Nanobody changes against a HicA family toxin

The target is a bacterial HicA family toxin from a type II toxin-antitoxin system. Its site combines a helical face, including V10, E11, R14 and L15, with strand residues such as Q24, Q27 and M32.

Target sequence: MKLPRDLGGVELARLLCKHFGYRQVNQEGSHMILQTDAPRSHRLSVPAHPVLRPGTLNAILRAVADAKGIAKEDILRHL

Starting nanobody: QVQLQESGGGLVQAGGSLRLSCAVSGSNFDILLMDWYRQAPGKQRELVASLIDEDGGNYADSVKGRFTITRDNAKNTVYLQMNSLKPEDTAVYYCHARVLLLGGGRRRENYWGQGTQVTVSS

In silico complex, binder last:
Amino acid sequence: MKLPRDLGGVELARLLCKHFGYRQVNQEGSHMILQTDAPRSHRLSVPAHPVLRPGTLNAILRAVADAKGIAKEDILRHL
Amino acid sequence: QVQLQESGGGLVQAGGSLRLSCAVSGSNFDILLMDWYRQAPGKQRELVASLIDEDGGNYADSVKGRFTITRDNAKNTVYLQMNSLKPEDTAVYYCHARVLLLGGGRRRENYWGQGTQVTVSS
Repeated sequence: MKLPRDLGGVELARLLCKHFGYRQVNQEGSHMILQTDAPRSHRLSVPAHPVLRPGTLNAILRAVADAKGIAKEDILRHL
Repeated sequence: QVQLQESGGGLVQAGGSLRLSCAVSGSNFDILLMDWYRQAPGKQRELVASLIDEDGGNYADSVKGRFTITRDNAKNTVYLQMNSLKPEDTAVYYCHARVLLLGGGRRRENYWGQGTQVTVSS
């Protein structure tokens, strides 16, 4: 699956909260700090850029996939 | 069509508070990305707050700690609680919605309310 080229940080953060068990616990400058407690505690920083650079998006997706024990493709199906 | 109706603006002294409301109709509230923007005279419209989840928001640096965005799902309403208001908060405040449709065949469209004036006197 290809990475979306028009996805913003706020959109991604909302998707992660809605479908992947994250909640926002803080904001640091232009970054939303998301937390999940399942299967293990994981904290994730998502920049609130209108459009995420592909490298940043890919890094976030891999971090979520690793934390949740799922494939990156499972996340991409929601994108 | 999504329709947005703002209310709650007015005149307030510095240090005071206002609560803005945005009633949302014409779409499933759950699939909307909801924001507040503002525009001061002679300035560009700027993002003030975005609703992330039930309890979380993303805020412009100038308002963080003073403003809170919330939602009431039963009333299909988004709120902006504005505390510790300053004269520089004087602006027209706009409710904004965008349909969150990822990978669908529909265009993502922006919907704006009419705006509500907030005036903060010193």

None of these binders has been made or assayed, so all structures and binding effects are predictions. Numbering is sequential along each chain, not by an antibody scheme. From here on, residues belong to the binder unless called the target's. Each mutant is built from and compared with the parent, the best design so far.

1. Q: What do N58→Y in CDR2 and L100→Y in CDR3 do? A: Together they are predicted to stabilize the complex greatly, and the mutant becomes the parent. Y58 gives up asparagine's hydrogen bond to target Q27 but lies against target Q27, S30, M32 and A48. L100 rested on target E11 and R14, whereas Y100 hydrogen-bonds to target R14 and reaches target L15. Broad rings with polar tips plausibly suit these mixed surfaces, though neither change is tested alone.

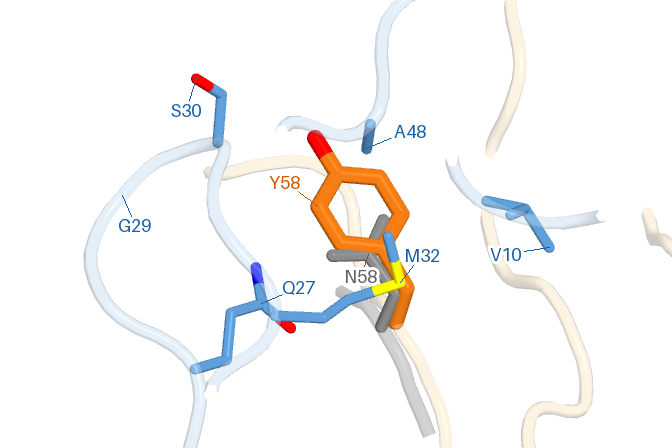
N58→Y near target Q27, S30, M32 and A48, with the old side chain gray, the new one orange and target residues blue. Here and below, any dashes link polar atoms that lie close in one sampled model; only those that persist from model to model count as bonds in the text.

2. Q: How does CDR2 take S50→T, I52→F and G57→N? A: The mutant underperforms badly in silico and yields no reliable pose. In the parent, S50 touches target V10, I52 nestles among target V10, A13, Q24 and M32, and the G57 backbone hydrogen-bonds to target Q24. All three replacements are larger, so crowding is a possible cause.

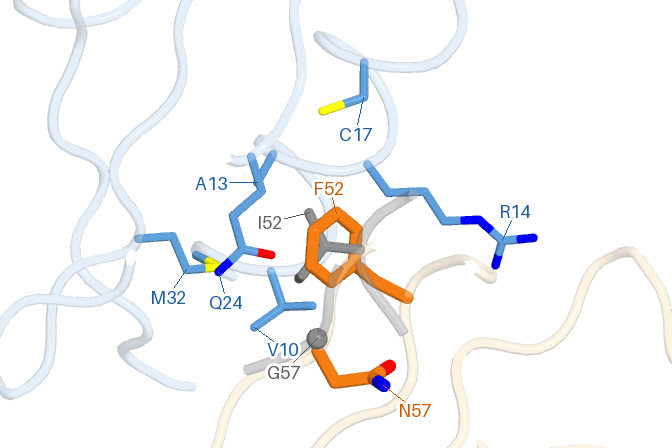
I52→F and G57→N near target V10, A13, Q24 and M32.

3. Q: What about I52→L and G57→A, with E109→V in CDR3? A: Predicted binding is reduced. L52 exchanges target V10 for target R14, and D53 loses its hydrogen bond to the target Q24 backbone. A57 keeps glycine's backbone bond, while position 109 has no lasting contact either way. Leucine's different branching may fit less well, but the changes are not separated.

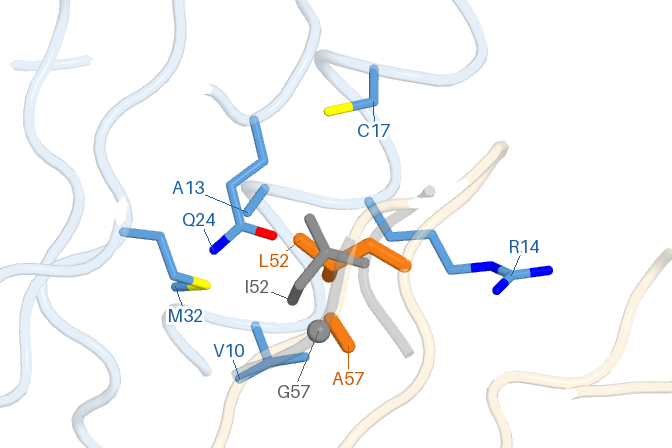
I52→L and G57→A near target V10, R14, Q24 and M32.

4. Q: What follows from G56→N, G57→D and G104→R? A: The set is strongly disfavored by the calculation, and the binder cannot be placed with confidence. G56 only grazed target Q24, beside the G57 backbone bond, and G104 in CDR3 grazed target L79. Replacing these glycines may restrict loop shapes that the fit requires.

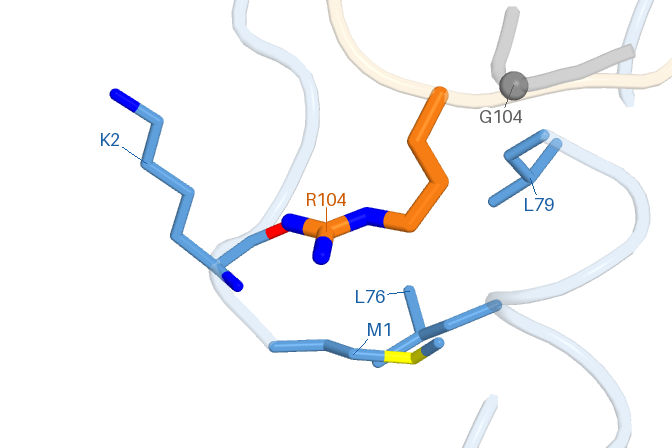
G104→R near target L76 and L79.

5. Q: How do L33→Y in CDR1 and G56→S and Y59→D in CDR2 fare? A: They are predicted to destabilize the complex severely, leaving no dependable model. The parent's L33 sits against target V10, E11 and R14, where a ring might not fit. The mutant also replaces the glycine beside target Q24 and puts a charge at 59, whose backbone bonded to target Q27, so the cause is unresolved.

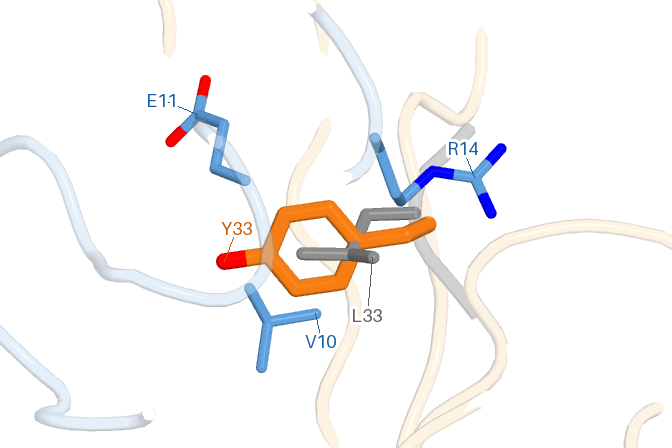
L33→Y near target V10, E11 and R14.

6. Q: What does G105→R do alone? A: Predicted binding is essentially unchanged, and the parent stays. G105 brushed target L79, and the arginine finds no steady partner. Although the D30 backbone gains a hydrogen bond to target K18, this part of CDR3 seems to contribute little.

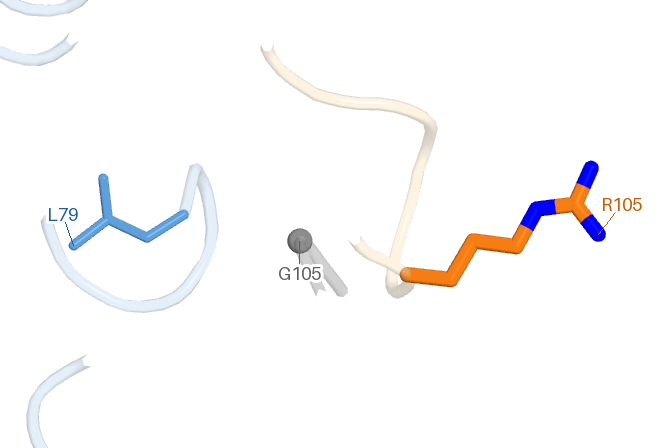
G105→R near target L79.

7. Q: What is the effect of S50→T with R108→Q? A: This mutant underperforms in silico. T50 touches target V10 just as serine did. In CDR3, R108 formed salt bridges with target D6 and E11, whereas neutral Q108 offers only a hydrogen bond to the latter. Lost charge pairing is the likelier explanation, though threonine may contribute.

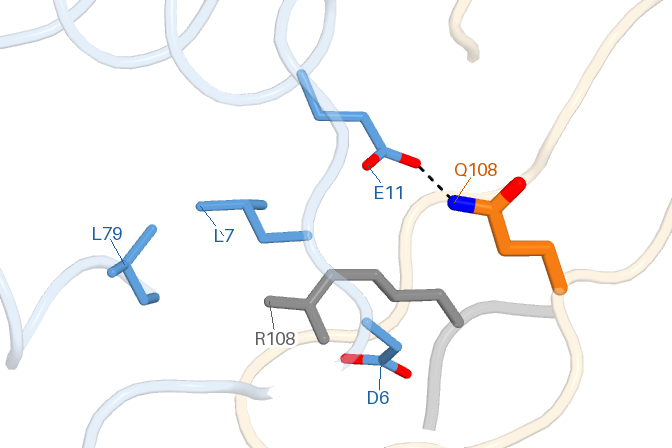
R108→Q near target D6 and E11.

8. Q: How does G104→F compare with the parent? A: Predicted binding is about the same, and the change is not kept. Like glycine, the ring only skims target L79, so it probably buries little. Elsewhere, a backbone hydrogen bond from D30 to target K18 appears as one from L32 to target R14 disappears.

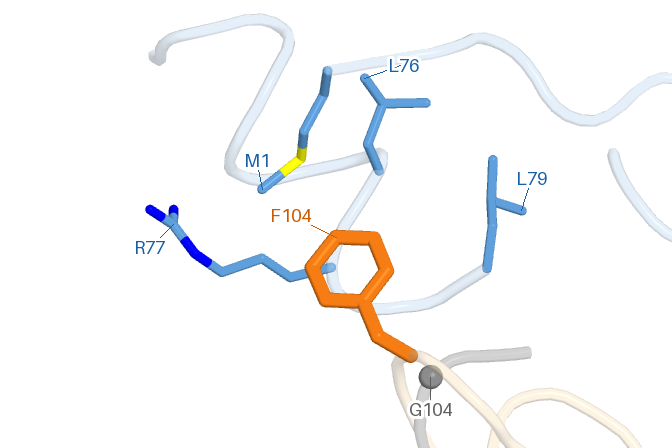
G104→F near target R77 and L79.

9. Q: What happens with L33→Y and G56→F? A: The pair is heavily disfavored by the calculation, with no trustworthy pose. One ring replaces the leucine against target V10, E11 and R14, and the other the glycine beside target Q24. As in mutant 5, both positions change together, so either could be responsible.

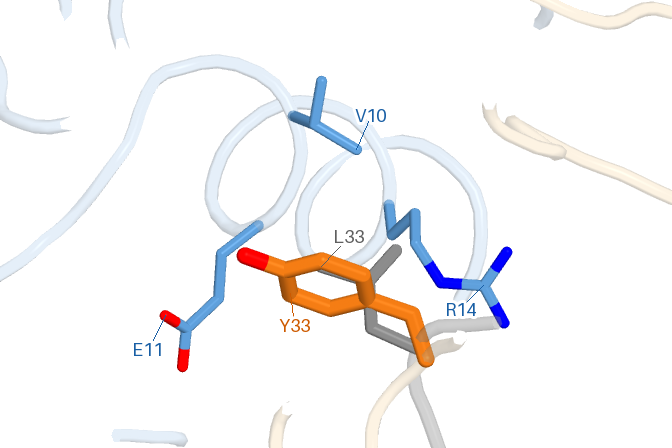
L33→Y beside target V10, E11 and R14.

10. Q: What does R98→K in CDR3 do? A: Predicted binding is greatly improved, and this mutant becomes the parent. Lysine keeps arginine's packing and salt bridge with target E11. The I52 backbone gains a hydrogen bond to target R14, while S50 leaves target V10 and R108 leaves target D6. The smaller charged group may let the binder settle better, but the contacts do not explain so large a gain.

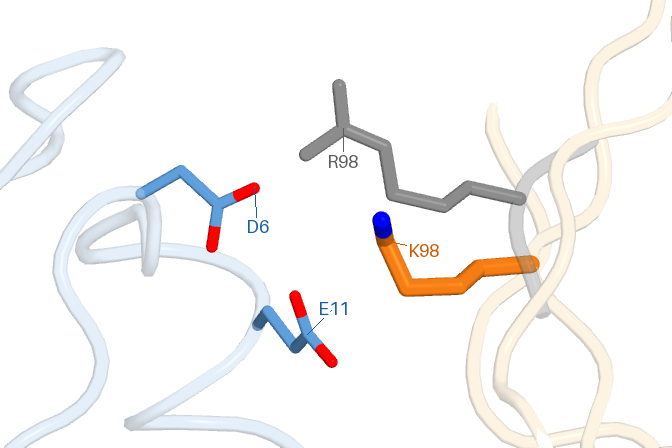
R98→K near target D6 and E11.

11. Q: What comes of N28→F, G57→A and N110→S? A: The mutant outperforms the parent in silico, and all three changes are carried forward. Positions 28 in CDR1 and 110 in CDR3 have no steady target contact before or after, and A57 retains the backbone bond to target Q24. Framework L47 and S50 now meet target V10 as L33 leaves it, and R106 reaches target R77. The benefit looks indirect and cannot be assigned to one change.

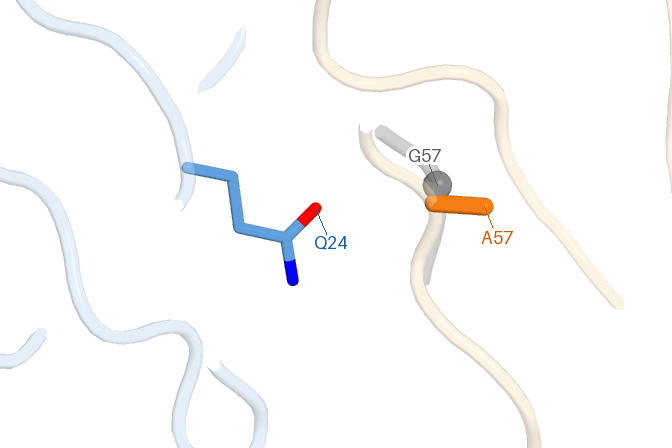
G57→A near target Q24.

12. Q: What if A57→G, K98→R and Y100→L are combined? A: These reversions are predicted to destabilize the complex markedly. Positions 57 and 98 keep their contacts, but L100 returns to target E11 and R14 and cannot make the hydrogen bond that the parent's Y100 now forms with target H19. L32 in CDR1 also loses target R14 and L15. The result agrees with the earlier gains without apportioning them.

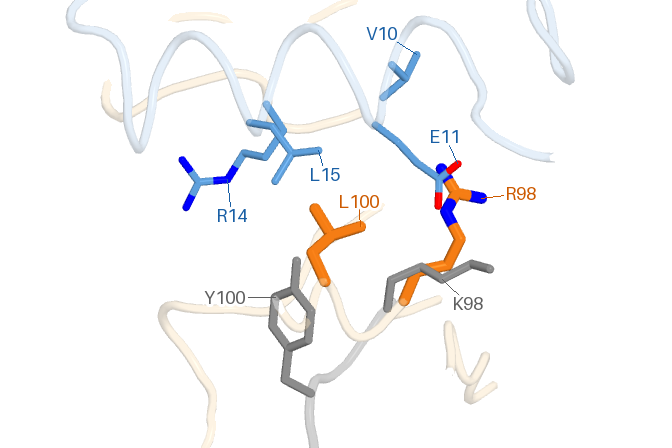
Y100→L and K98→R near target E11, R14 and L15, with the old binder laid onto the new pose.

13. Q: How does CDR3 respond to K98→Y, R106→Y and R108→E? A: Predicted binding is sharply reduced, and no convincing pose emerges. K98 and R108 both paired with target E11, R108 also engaged target L15 and the target H78 backbone, and R106 leaned on target R77. Removing both positive partners of target E11 and putting a negative charge nearby is probably costly.

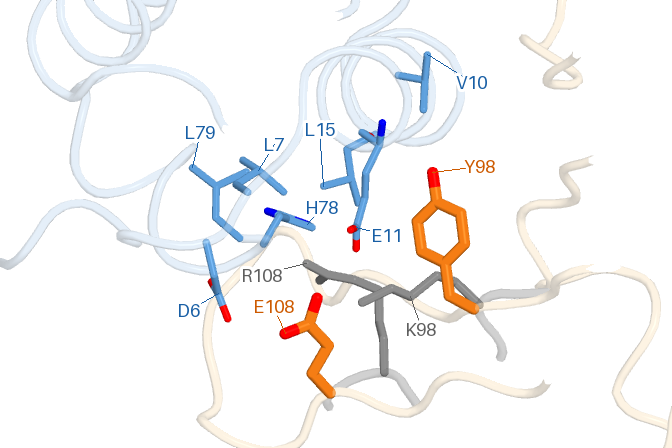
R108→E and K98→Y near target D6, E11, L15 and H78, with the mutant laid onto the parent's pose.

14. Q: What do L33→I, S50→N and L51→A bring? A: The mutant underperforms by a wide margin in silico. I33 still meets target E11 and R14, and N50 still meets target V10, while A51 loses leucine's faint touch on target R14. However, the binder shifts: L32 loses target R14 and L15, and framework R71 comes close to the likewise positive target R14. The altered seating may account for the loss.

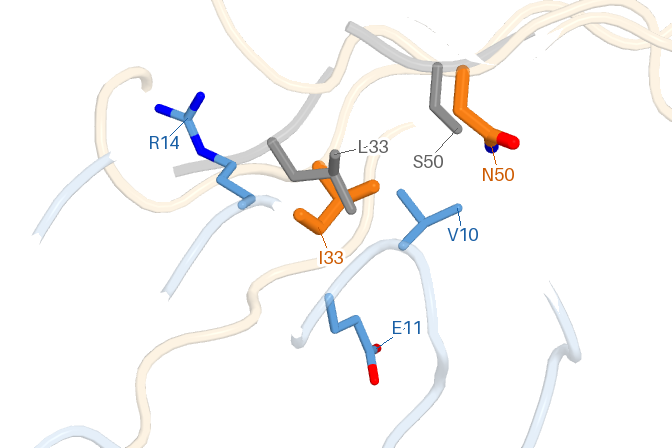
L33→I and S50→N near target V10, E11 and R14.

15. Q: What results from D53→N and Y100→W? A: The pair is strongly disfavored by the calculation. D53 in CDR2 lay against target C17 and R23 and hydrogen-bonded to the target Q24 backbone, but N53 merely brushes target R14 and C17. W100 loses the bond to target H19 and only grazes target H78 and L79. Aspartate's charge may suit its arginine neighbors, and tryptophan lacks tyrosine's hydroxyl; either could matter.

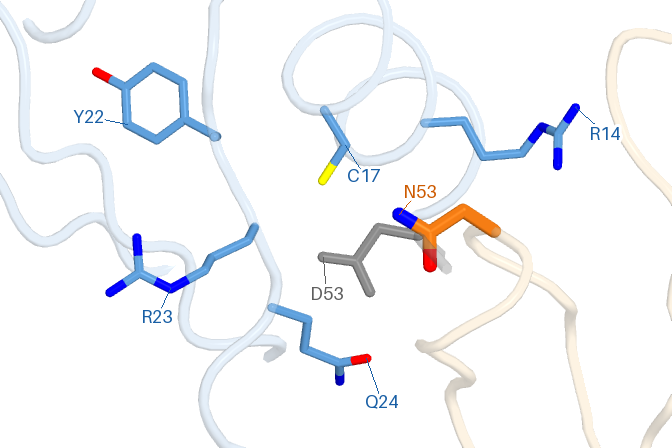
D53→N near target R14, C17, R23 and Q24.

16. Q: How do I52→M, Y59→F and R108→Y perform? A: Predicted binding is much reduced. M52 keeps isoleucine's contacts and adds packing against target R14, and F59 keeps the backbone bond to target Q27. Y108 abandons arginine's partners, including target E11, and hydrogen-bonds to target H19 as Y100 loses that bond. The missing positive charge is a reasonable suspect, as in mutants 7 and 13.

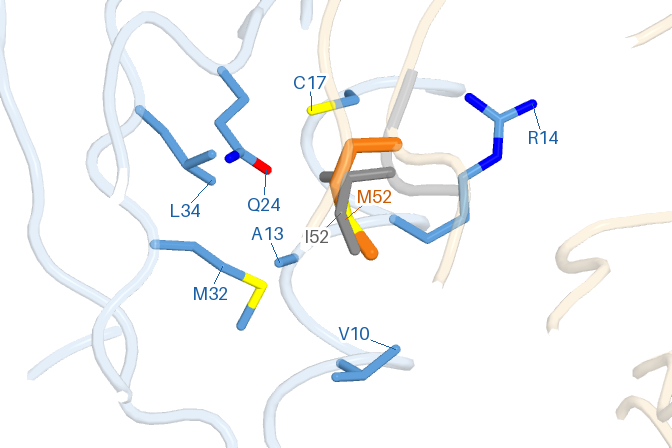
I52→M near target V10, A13, R14, Q24 and M32.

17. Q: What about D30→S and L32→Y in CDR1, with K98→R? A: They are predicted to destabilize the complex substantially. D30 had a salt bridge with target K18, while L32 rested on target R14, L15 and K18 and made a backbone bond to target R14. Neither replacement holds a steady contact. R98 still pairs with target E11, but arginine was already the poorer choice in the comparison of mutant 10, so CDR1 may not bear the whole cost.

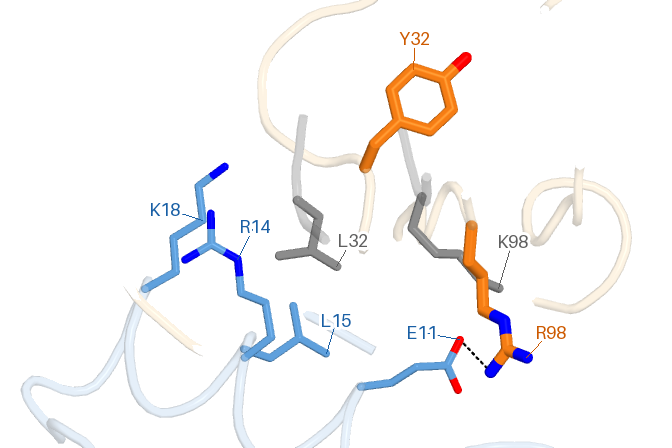
L32→Y and K98→R near target E11, R14, L15 and K18.

18. Q: What does I52→W do by itself? A: It underperforms drastically in silico. Tryptophan touches isoleucine's neighbors, target V10, A13, Q24 and M32, and leans on target R14, but the backbone hydrogen bond to that arginine is lost. L32, L33 and L47 also lose contacts. The large ring probably pushes the surrounding interface out of register.

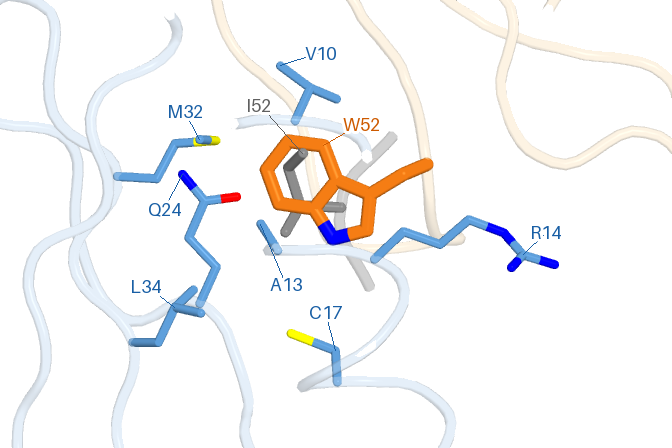
I52→W near target V10, A13, R14, Q24 and M32.

19. Q: What is the effect of G56→Q alone? A: Predicted binding is greatly reduced. Where glycine hardly touched target Q24, glutamine lies against it and hydrogen-bonds to its backbone. Yet L32 loses packing with target R14 and L15, and L33 with target E11. Glycine may allow a CDR2 shape that keeps CDR1 seated, which would also fit mutants 4, 5 and 9.

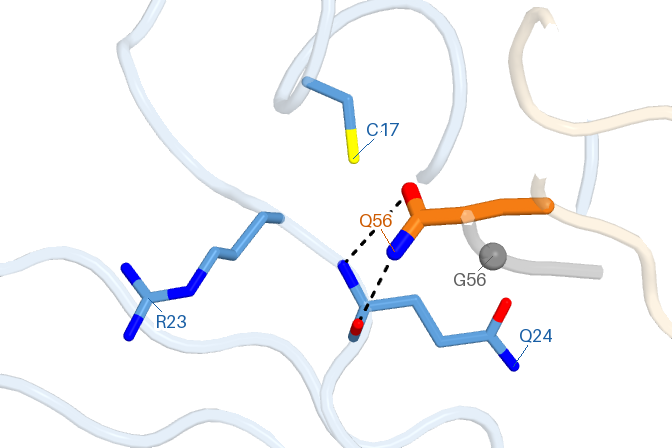
G56→Q near target C17, R23 and Q24.

The best design is mutant 11, carrying N28→F, G57→A, N58→Y, R98→K, L100→Y and N110→S. It far outperforms the starting nanobody in silico, and its interface is modelled with confidence.

Final sequence: QVQLQESGGGLVQAGGSLRLSCAVSGSFFDILLMDWYRQAPGKQRELVASLIDEDGAYYADSVKGRFTITRDNAKNTVYLQMNSLKPEDTAVYYCHAKVYLLGGGRRRESYWGQGTQVTVSS

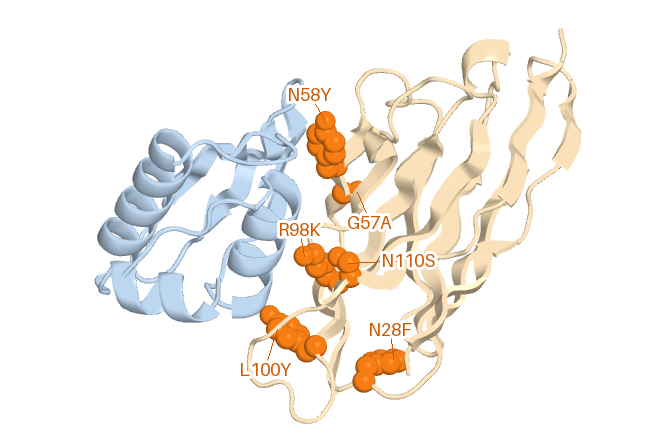
The whole final complex, with the target pale blue, the binder pale orange and side chains that differ from the start as orange spheres.

Against this target, the predictions favor positive charges around target E11: lysine rather than arginine at 98, and arginine at 108. Along the same helix they favor leucines at 32 and 33, aspartate at 30 facing target K18, and tyrosine at 100 reaching target H19. CDR2 does best with isoleucine at 52 between target V10 and M32, tyrosine at 58 over target Q27 and M32, serine at 50 and aspartate at 53. Backbone bonds from 57 and 59 hold target Q24 and Q27, with glycine at 56 and a small residue at 57.

The calculations argue against tryptophan at 52, replacing G56 and removing the positive charges near target E11, while extra bulk at 104 or 105 brings no predicted gain. Only the preferences at 52, 56 and 98 have support from single changes; the others rest on combined changes and modelled contacts.